# Redesigning a minibinder for a GNAT acetyltransferase

The target was an acetyltransferase (GNAT) family protein from Gammaproteobacteria.

Target sequence: MRCDEFDLWADLSLNDYVEDLITNHRYSRKKAQVETSKSFKTALPAGINTPNNHFRTYEHDGQAAGYLWFSLEDNSAFLSDIILIPEFQGKGMGRDFIRAFLNELTSQGAYEVELRVSPDNQRALKLYKEFGFRITGFDMSLLLEPELSAIR

Starting binder: MSEEEIDRRIEEVYKDLDEARERVKAGEDLEEAREEVREMLEDAKKLLRQANPAQRRLLYQLRWALRKLARRIQEELEAQQ

Here is the predicted structure of the unmutated complex.
Amino acid sequence: MRCDEFDLWADLSLNDYVEDLITNHRYSRKKAQVETSKSFKTALPAGINTPNNHFRTYEHDGQAAGYLWFSLEDNSAFLSDIILIPEFQGKGMGRDFIRAFLNELTSQGAYEVELRVSPDNQRALKLYKEFGFRITGFDMSLLLEPELSAIR
Amino acid sequence: MSEEEIDRRIEEVYKDLDEARERVKAGEDLEEAREEVREMLEDAKKLLRQANPAQRRLLYQLRWALRKLARRIQEELEAQQ
């Protein structure tokens, strides 16, 4: 990935995550933008040059079609983000991109890759399971709120 | 704990993780590095209880990295025996 492609990826990923926070966590757009920007700066303080973080461009016919970000620790990988450029979505390229990524990891001697996927992203979940990813657990939460009639 | 306090604590974990990585790379003070990684994992666990969604995304990746580093440190210590 080139430095200018890193900026293009970051813009796509930030906007995608902002929309996720608004839709699935009911953030205002302003709060979602602030939190997303902070999280990217915290995770990637040196940008594309941040140690242990790796970035790839997926090309289709010599044109950038998508990007991914992953981390490596001791021959294990964590897939932090994978995104297709909007013009290339809905055309089956996500499968080819994941396949290329997994083949690269295997050729480099990695023996494991982990990721987190939102339960609302059923298409990605189905695709990951088809590649042999297994679910290793669920994180579940309940906010405990008193009834309005019980508090004066 | 405020969101701002959690942000600062997450940044500290990132910095401490980088320092532990350098120690492991150098092969120095592995038993101290193991204890520091254990403490960071407990901190990440406590932070996850109160973290907002964006903070949780960071903490999940940090927890993954810390667990892999802990495994690496343990393997190196056992190899020295």

All structures and outcomes here were computed, with each verdict coming from a prediction rather than a measurement.

## Tyr14Arg and Leu58Ile

The first mutant combined Tyr14Arg and Leu58Ile in the binder, and the modelled interface deteriorated. Tyr14, on the binder's first helix, and Leu58, on its third, had both rested against target Thr42 and Ala43, with Leu58 also reaching Ser39. Arginine shifted to target Pro45, while isoleucine kept only Thr42. Poorer coverage of this target helix may explain the loss. The starting design remained the template, the base for further changes.

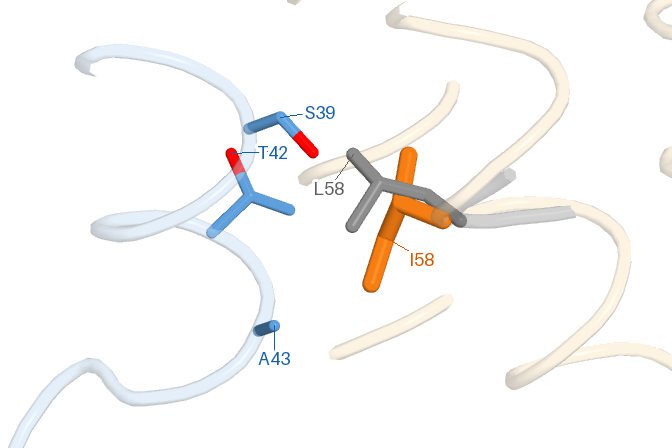
Leu58Ile, with the old side chain in gray, the new one in orange, and target Ser39, Thr42 and Ala43 in blue. In every panel, a dashed line is a polar contact in that particular model; the text goes by what most predictions agree on, which may be fewer bonds.

## Ala54Pro

With Ala54Pro, the modelled interface improved. Alanine had leaned on target Glu35, whereas proline met target Leu21, and binder Asn52 lost its hydrogen bond to Glu35. Proline is easily accommodated near the start of a helix, as here, and its rigid, nonpolar ring plausibly suited the leucine. This mutant became the template.

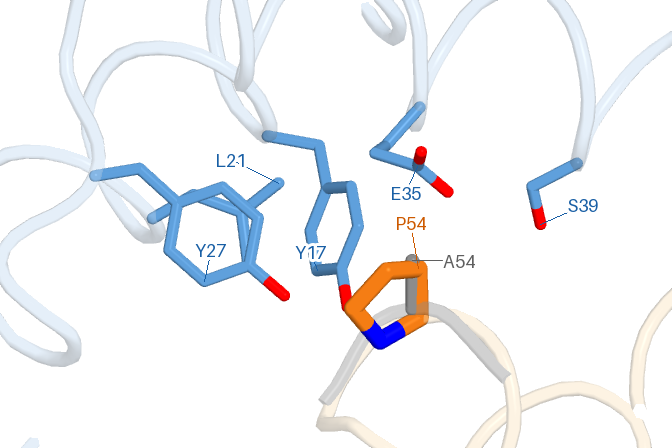
Ala54Pro among target Tyr17, Leu21, Tyr27, Glu35 and Ser39.

## Asn52Gly, Tyr60Leu and Arg63Asn

Together, Asn52Gly, Tyr60Leu and Arg63Asn were predicted to be harmful. Leucine preserved the tyrosine's contact with target Arg116 but lost its packing and hydrogen bond with Asp139. Binder Asn52 had only grazed the target, though glycine may have loosened its loop. Removing the positive charge of binder Arg63 from beside target Arg116 did not rescue the combination.

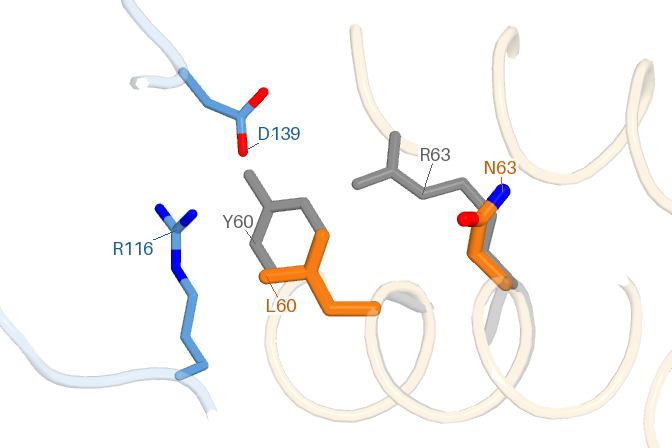
Tyr60Leu and Arg63Asn near target Arg116 and Asp139.

## Gln61Ile, Trp64Tyr and Lys68Met

The mutant carrying Gln61Ile, Trp64Tyr and Lys68Met was far less likely to bind, by the model. All three positions faced the target's strands. Isoleucine gave up a hydrogen bond to target Ser71, and tyrosine lost packing against Ser71, Leu72 and Glu114, despite bonding to the backbone of Ser76 and Ala77. Uncharged methionine could not replace the lysine's salt bridges to target Glu112 and Glu114, a plausible cost on this acidic surface, although no change was isolated.

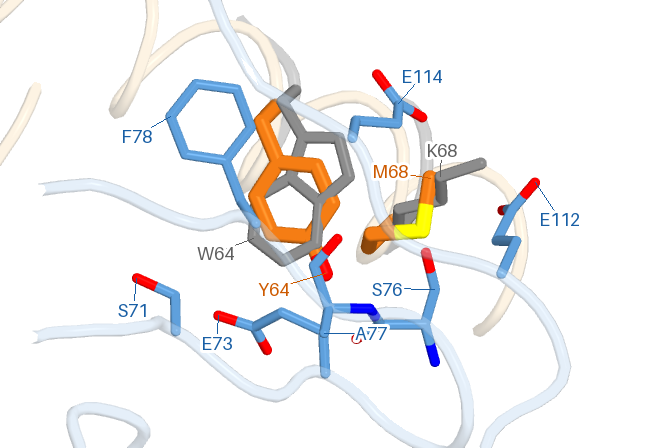
Trp64Tyr and Lys68Met with target Glu73, Ser76, Phe78, Glu112 and Glu114.

## Tyr14Phe, Tyr60Trp and Trp64Phe

Tyr14Phe, Tyr60Trp and Trp64Phe left the modelled interface about as good as before. Each new ring kept much of the old one's role: binder Phe14 lay on target Thr42 and Ala43, Trp60 on target Arg116, and Phe64 on the strands around target Phe78. Contact with target Asp139 disappeared, while binder Arg67 gained a salt bridge to target Glu114. The template was unchanged.

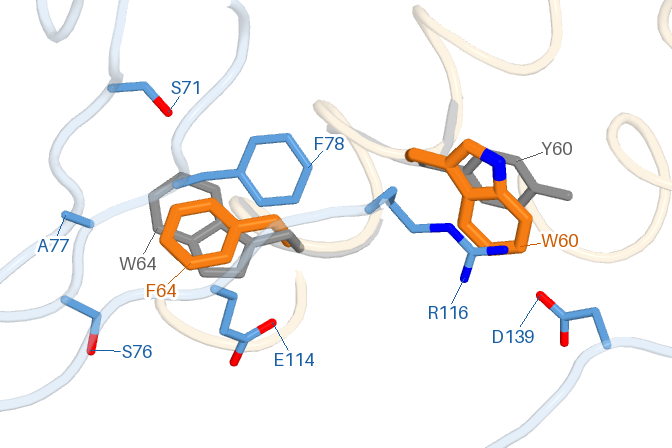
Trp64Phe and Tyr60Trp beside target Phe78, Glu114, Arg116 and Asp139.

## Asp7Ser, Arg21Asn and Arg57Glu

After Asp7Ser, Arg21Asn and Arg57Glu, the modelled interface deteriorated. The binder's first helix lost salt bridges from Asp7 to target Lys38 and from Arg21 to target Glu73. Binder Arg57 had lain against target Tyr17 and bonded to the Ser80 backbone, whereas glutamate merely brushed Tyr17. Any of these losses could have contributed.

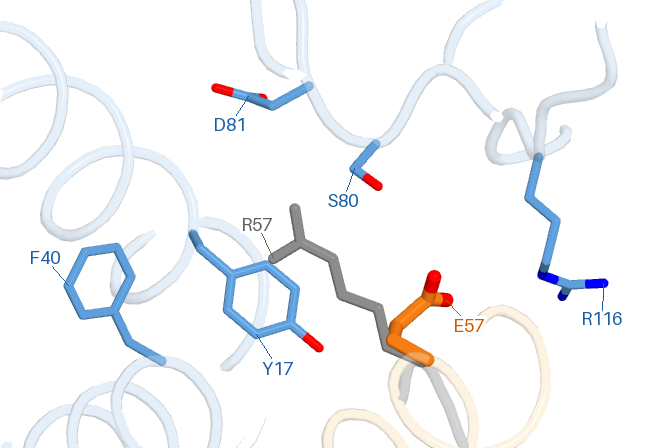
Arg57Glu with target Tyr17, Phe40, Ser80, Asp81 and Arg116.

## Arg57Asn, Leu58Ser and Ala65Arg

Combining Arg57Asn, Leu58Ser and Ala65Arg was predicted to be very harmful. Yet each new side chain found a target partner: asparagine bonded to Tyr17, serine to Ser39, and arginine to Asn53, Ser71 and Glu73. These polar links replaced packing contacts, and perhaps failed to repay the cost of shedding water. Fitting a long arginine into an alanine's place may also have been difficult.

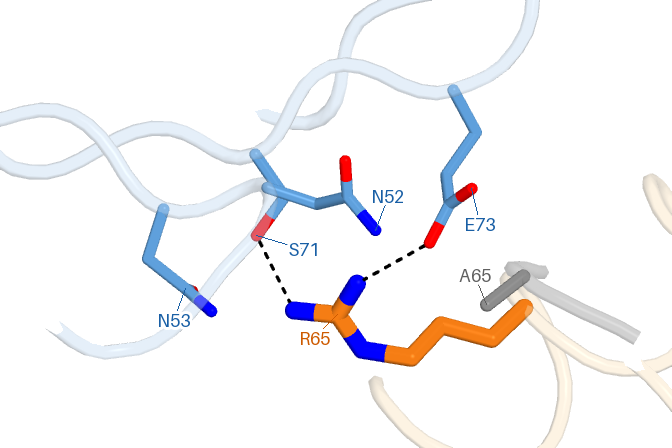
Ala65Arg beside target Asn52, Asn53, Ser71 and Glu73.

## Arg71Ala

On its own, Arg71Ala was predicted to be harmless. The arginine, late in the binder's third helix, had hydrogen-bonded to Tyr111 in a target loop, and alanine made no lasting contact. That bond was apparently dispensable, but with nothing gained, the template kept its arginine.

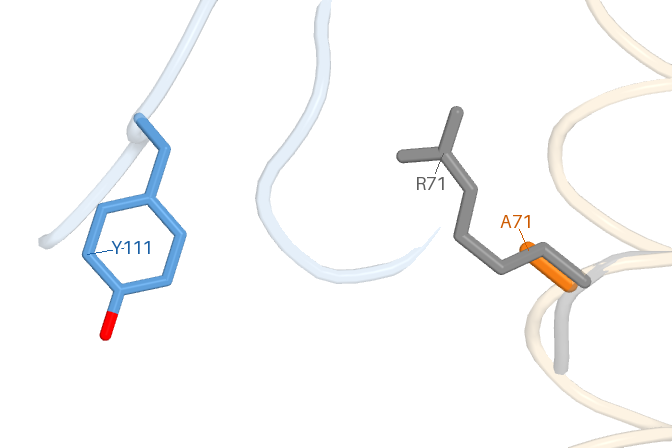
Arg71Ala near target Tyr111.

## Pro53Val and Lys68Arg

A mutant with Pro53Val and Lys68Arg was about as likely to bind as the template, by the model. Valine retained the proline's contacts with target His25 and Tyr27, adding Leu21 and a backbone hydrogen bond to Tyr27. Arginine reproduced the lysine's salt bridges to target Glu112 and Glu114, suggesting that either positive side chain could serve. Neither change was kept.

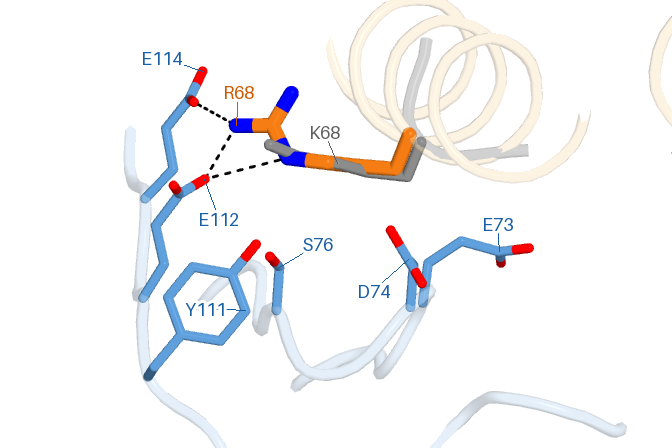
Lys68Arg with target Glu73, Ser76, Glu112 and Glu114.

## Pro53Leu and Leu58Asn

Pairing Pro53Leu with Leu58Asn was predicted to be helpful. Binder Leu53 settled against target Leu21 and His25, and its backbone bonded to Tyr27. Binder Asn58 exchanged the leucine's broader packing for hydrogen bonds to both the side chain and backbone of target Ser39. Nearby, binder Pro54 gained contact with target Tyr17 and Glu35, and binder Asn52 recovered its bond to Glu35. The start of the helix seemed better seated, though neither change could be credited alone. Both entered the template.

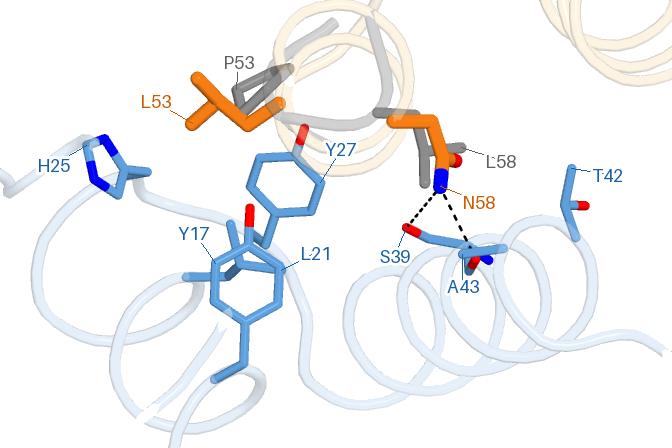
Pro53Leu and Leu58Asn with target Leu21, His25, Tyr27, Ser39 and Thr42.

## Arg57Met

Arg57Met made no clear difference to the quality of the modelled interface. Arginine had touched target Tyr17, bonded to the Ser80 backbone and formed a salt bridge with Asp81. Methionine instead lay against target Ser39 and Phe40, so nonpolar packing apparently offset the lost polar links. The template stayed as it was.

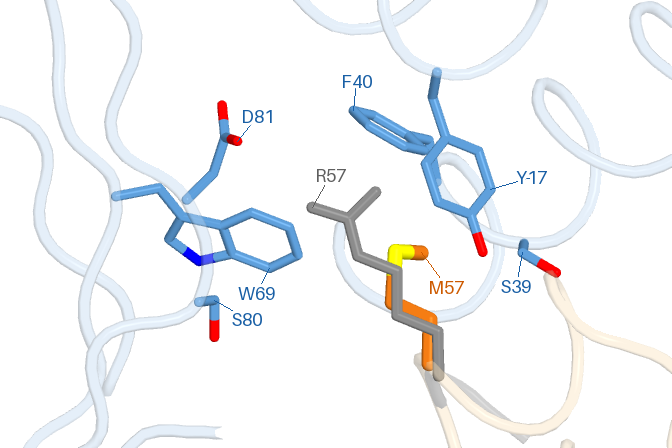
Arg57Met among target Tyr17, Ser39, Phe40, Ser80 and Asp81.

## Tyr60Glu

The change Tyr60Glu was predicted to be harmless, and was not adopted. Glutamate still rested on target Arg116, but replaced a hydrogen bond to Asp139 with a close approach of negative charges. New links from binder Trp64 and Arg67 to target Glu114 may have compensated.

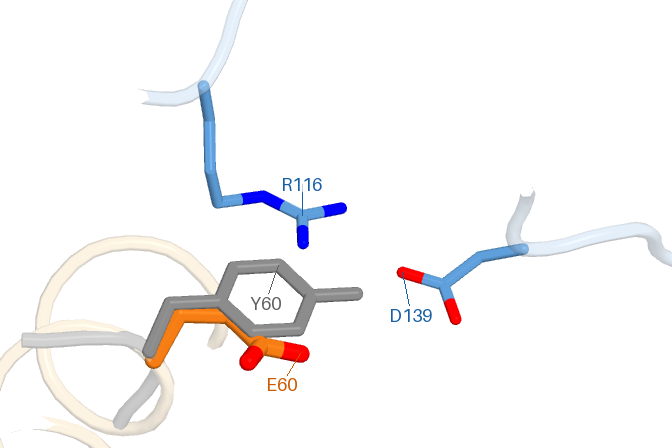
Tyr60Glu beside target Arg116 and Asp139.

## Tyr14Phe, Tyr60Glu and Trp64Phe

With Tyr14Phe, Tyr60Glu and Trp64Phe, the modelled interface neither improved nor deteriorated. Binder Phe14 held target Thr42 but lost Ala43, and binder Glu60 again sat by target Arg116 and Asp139. The smaller ring at binder position 64 still covered target Ser76, Ala77, Phe78 and Glu114, which may be the part of the tryptophan's footprint that mattered. The template was retained.

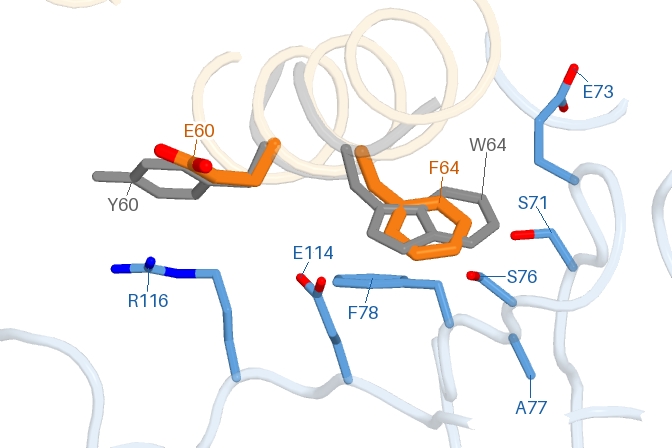
Trp64Phe and Tyr60Glu with target Ser76, Ala77, Phe78, Glu114 and Arg116.

## Pro54Asp

Pro54Asp made the design much less likely to bind, by the model. Proline had nestled among target Tyr17, Leu21, Tyr27 and Glu35. Aspartate lost the first three and lay along Glu35, Thr36 and Ser39, gaining a hydrogen bond to Thr36. Neighbouring binder Leu53 also lost its backbone bond to target Tyr27. This single change suggests that a charged group was a poor substitute for a compact ring in a largely nonpolar pocket.

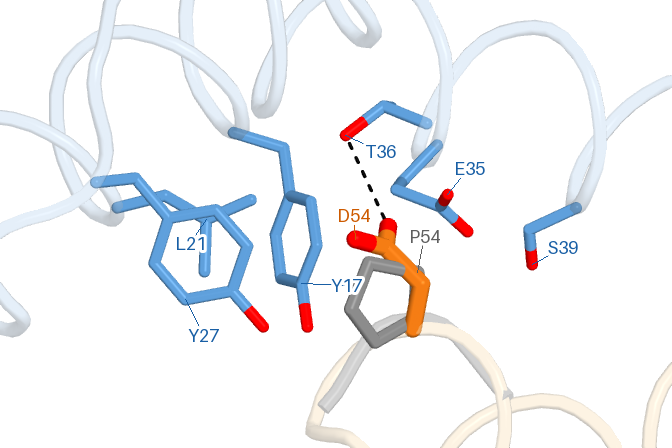
Pro54Asp among target Tyr17, Leu21, Tyr27, Glu35, Thr36 and Ser39.

## Ile10Thr, Asn52Glu and Ala65Asn

When Ile10Thr, Asn52Glu and Ala65Asn were introduced, the modelled interface deteriorated sharply. Binder position 10 only skimmed target Thr42 in either form. Glutamate lost the loop's hydrogen bond to target Glu35, and asparagine lost the alanine's contact with target Glu73. Backbone bonds from binder Leu53 and Pro54 also vanished, as did the salt bridge from binder Arg21, suggesting a disturbance across the site.

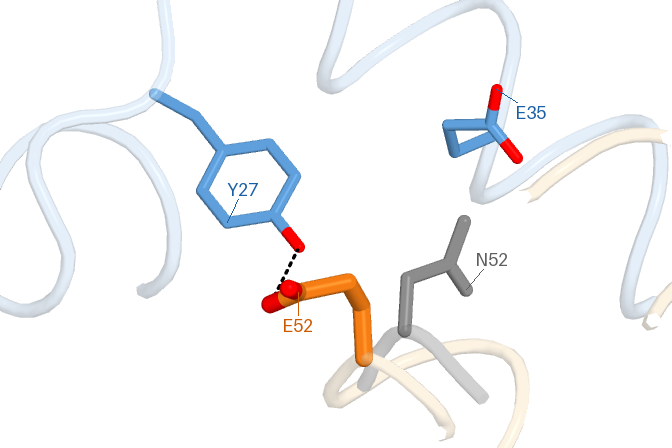
Asn52Glu near target Tyr27 and Glu35.

## Arg57Met, Arg63Asp and Trp64Phe

The mutant bearing Arg57Met, Arg63Asp and Trp64Phe was more likely to bind, by the model. Methionine again met target Ser39 and Phe40, and phenylalanine covered the patch around target Phe78. Aspartate had no stable partner, but removed a positive charge from beside target Arg116. Since Arg57Met alone had been neutral, as had mutants containing Trp64Phe, relief of repulsion is a tempting explanation. However, Arg63Asp was not tested alone, and the changes may have cooperated. All three joined the template.

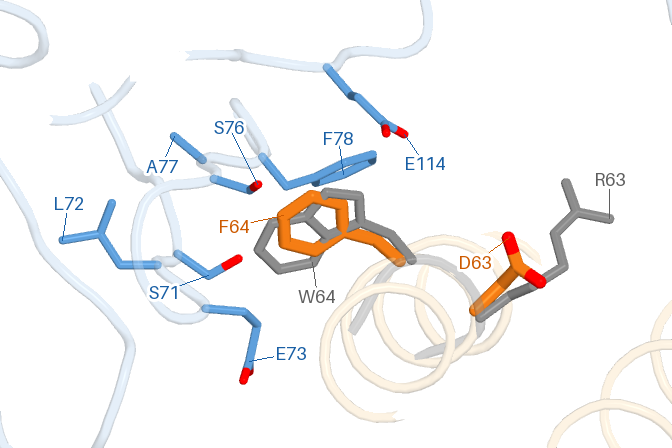
Trp64Phe and Arg63Asp with target Glu73, Ser76, Ala77, Phe78 and Glu114.

## Gln61Phe

Gln61Phe was predicted to be harmless but brought no advantage. Glutamine had touched target Trp69 and Phe78 and hydrogen-bonded to Ser80. Phenylalanine packed against all three plus Ala43, but could not form that bond, and the contacts of binder Asn58 rearranged. The gains and losses seemed to cancel, and glutamine stayed in the template.

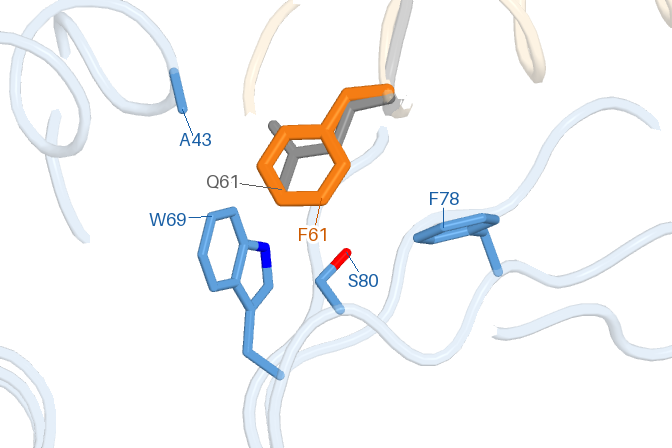
Gln61Phe among target Ala43, Trp69, Phe78 and Ser80.

## Ile10His, Phe64Glu and Arg72Ser

Ile10His, Phe64Glu and Arg72Ser together were predicted to be severely harmful. The binder could no longer be placed reliably, so there were no new contacts to explain the result. In the template, Ile10 had hardly reached the target, Phe64 had covered a patch including target Glu73 and Glu114, and Arg72 had paired with target Asp74. Replacing a ring with an acid while removing a positive charge probably suited this acidic surface badly.

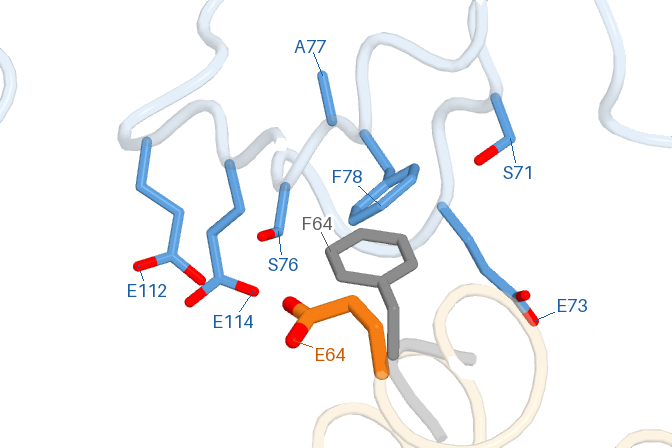
Phe64Glu with target Glu73, Phe78, Glu112 and Glu114.

## Asn52Glu and Phe64Ala

Asn52Glu with Phe64Ala left the design less likely to bind, by the model. Glutamate traded the bond to target Glu35 for links to Tyr27 and Lys31, while binder Glu3 lost its own salt bridge to Lys31. Of the phenylalanine's target partners, alanine kept only Phe78, and binder Lys68 lost its bridge to target Glu112. The missing ring is a plausible cause, though the loop change may have shared the blame.

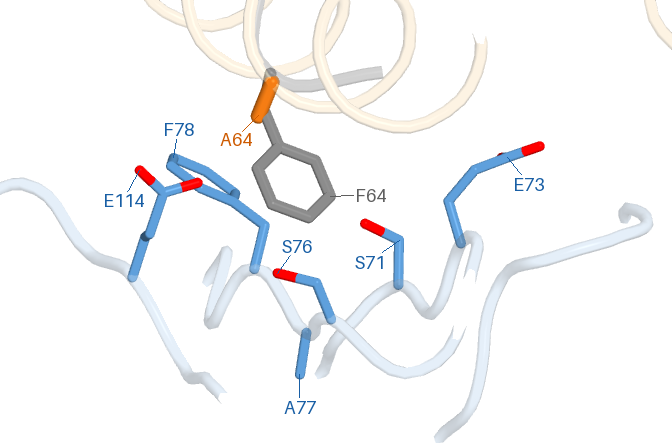
Phe64Ala over target Glu73, Ser76, Ala77, Phe78 and Glu114.

## The final design

The best design carried Pro53Leu, Ala54Pro, Arg57Met, Leu58Asn, Arg63Asp and Trp64Phe. By the model, it was far more likely to bind than the starting design, and its interface was predicted with confidence.

Final sequence: MSEEEIDRRIEEVYKDLDEARERVKAGEDLEEAREEVREMLEDAKKLLRQANLPQRMNLYQLDFALRKLARRIQEELEAQQ

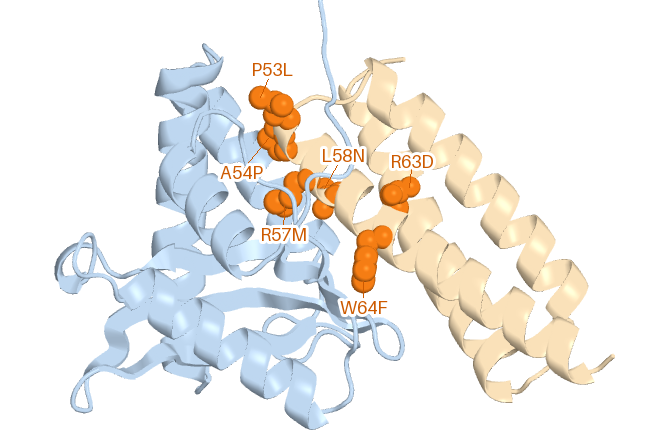
The final complex, with the target in pale blue, the binder in pale orange and the changed side chains as orange spheres.

## What this target wants from a binder

The predictions favor an interface carried mainly by the binder's third helix. At its start, they favor proline at position 54, against target Tyr17, Leu21 and Tyr27, along with the pairing of a nonpolar Leu53 and an Asn58 that bonds to target Ser39.

Over the target's strands, they favor a nonpolar aromatic ring at binder position 64, a small residue at 65, and positive charges at 68 and 72 facing target Glu112, Glu114 and Asp74. Aspartate at binder position 63 was favored in combination with Met57 and Phe64. On the first helix, the better designs kept a ring at 14 and salt bridges from Asp7 and Arg21. These preferences all rest on combined changes, so they are less certain than the one at position 54.

Binder positions 57, 60, 61 and 71 each tolerated a very different side chain. The clearest thing to avoid is aspartate at 54, followed more tentatively by glutamate at 52, glutamate or alanine at 64, larger polar residues at 65 and loss of the charge at 68. New hydrogen bonds did not reliably make up for lost packing in the predictions.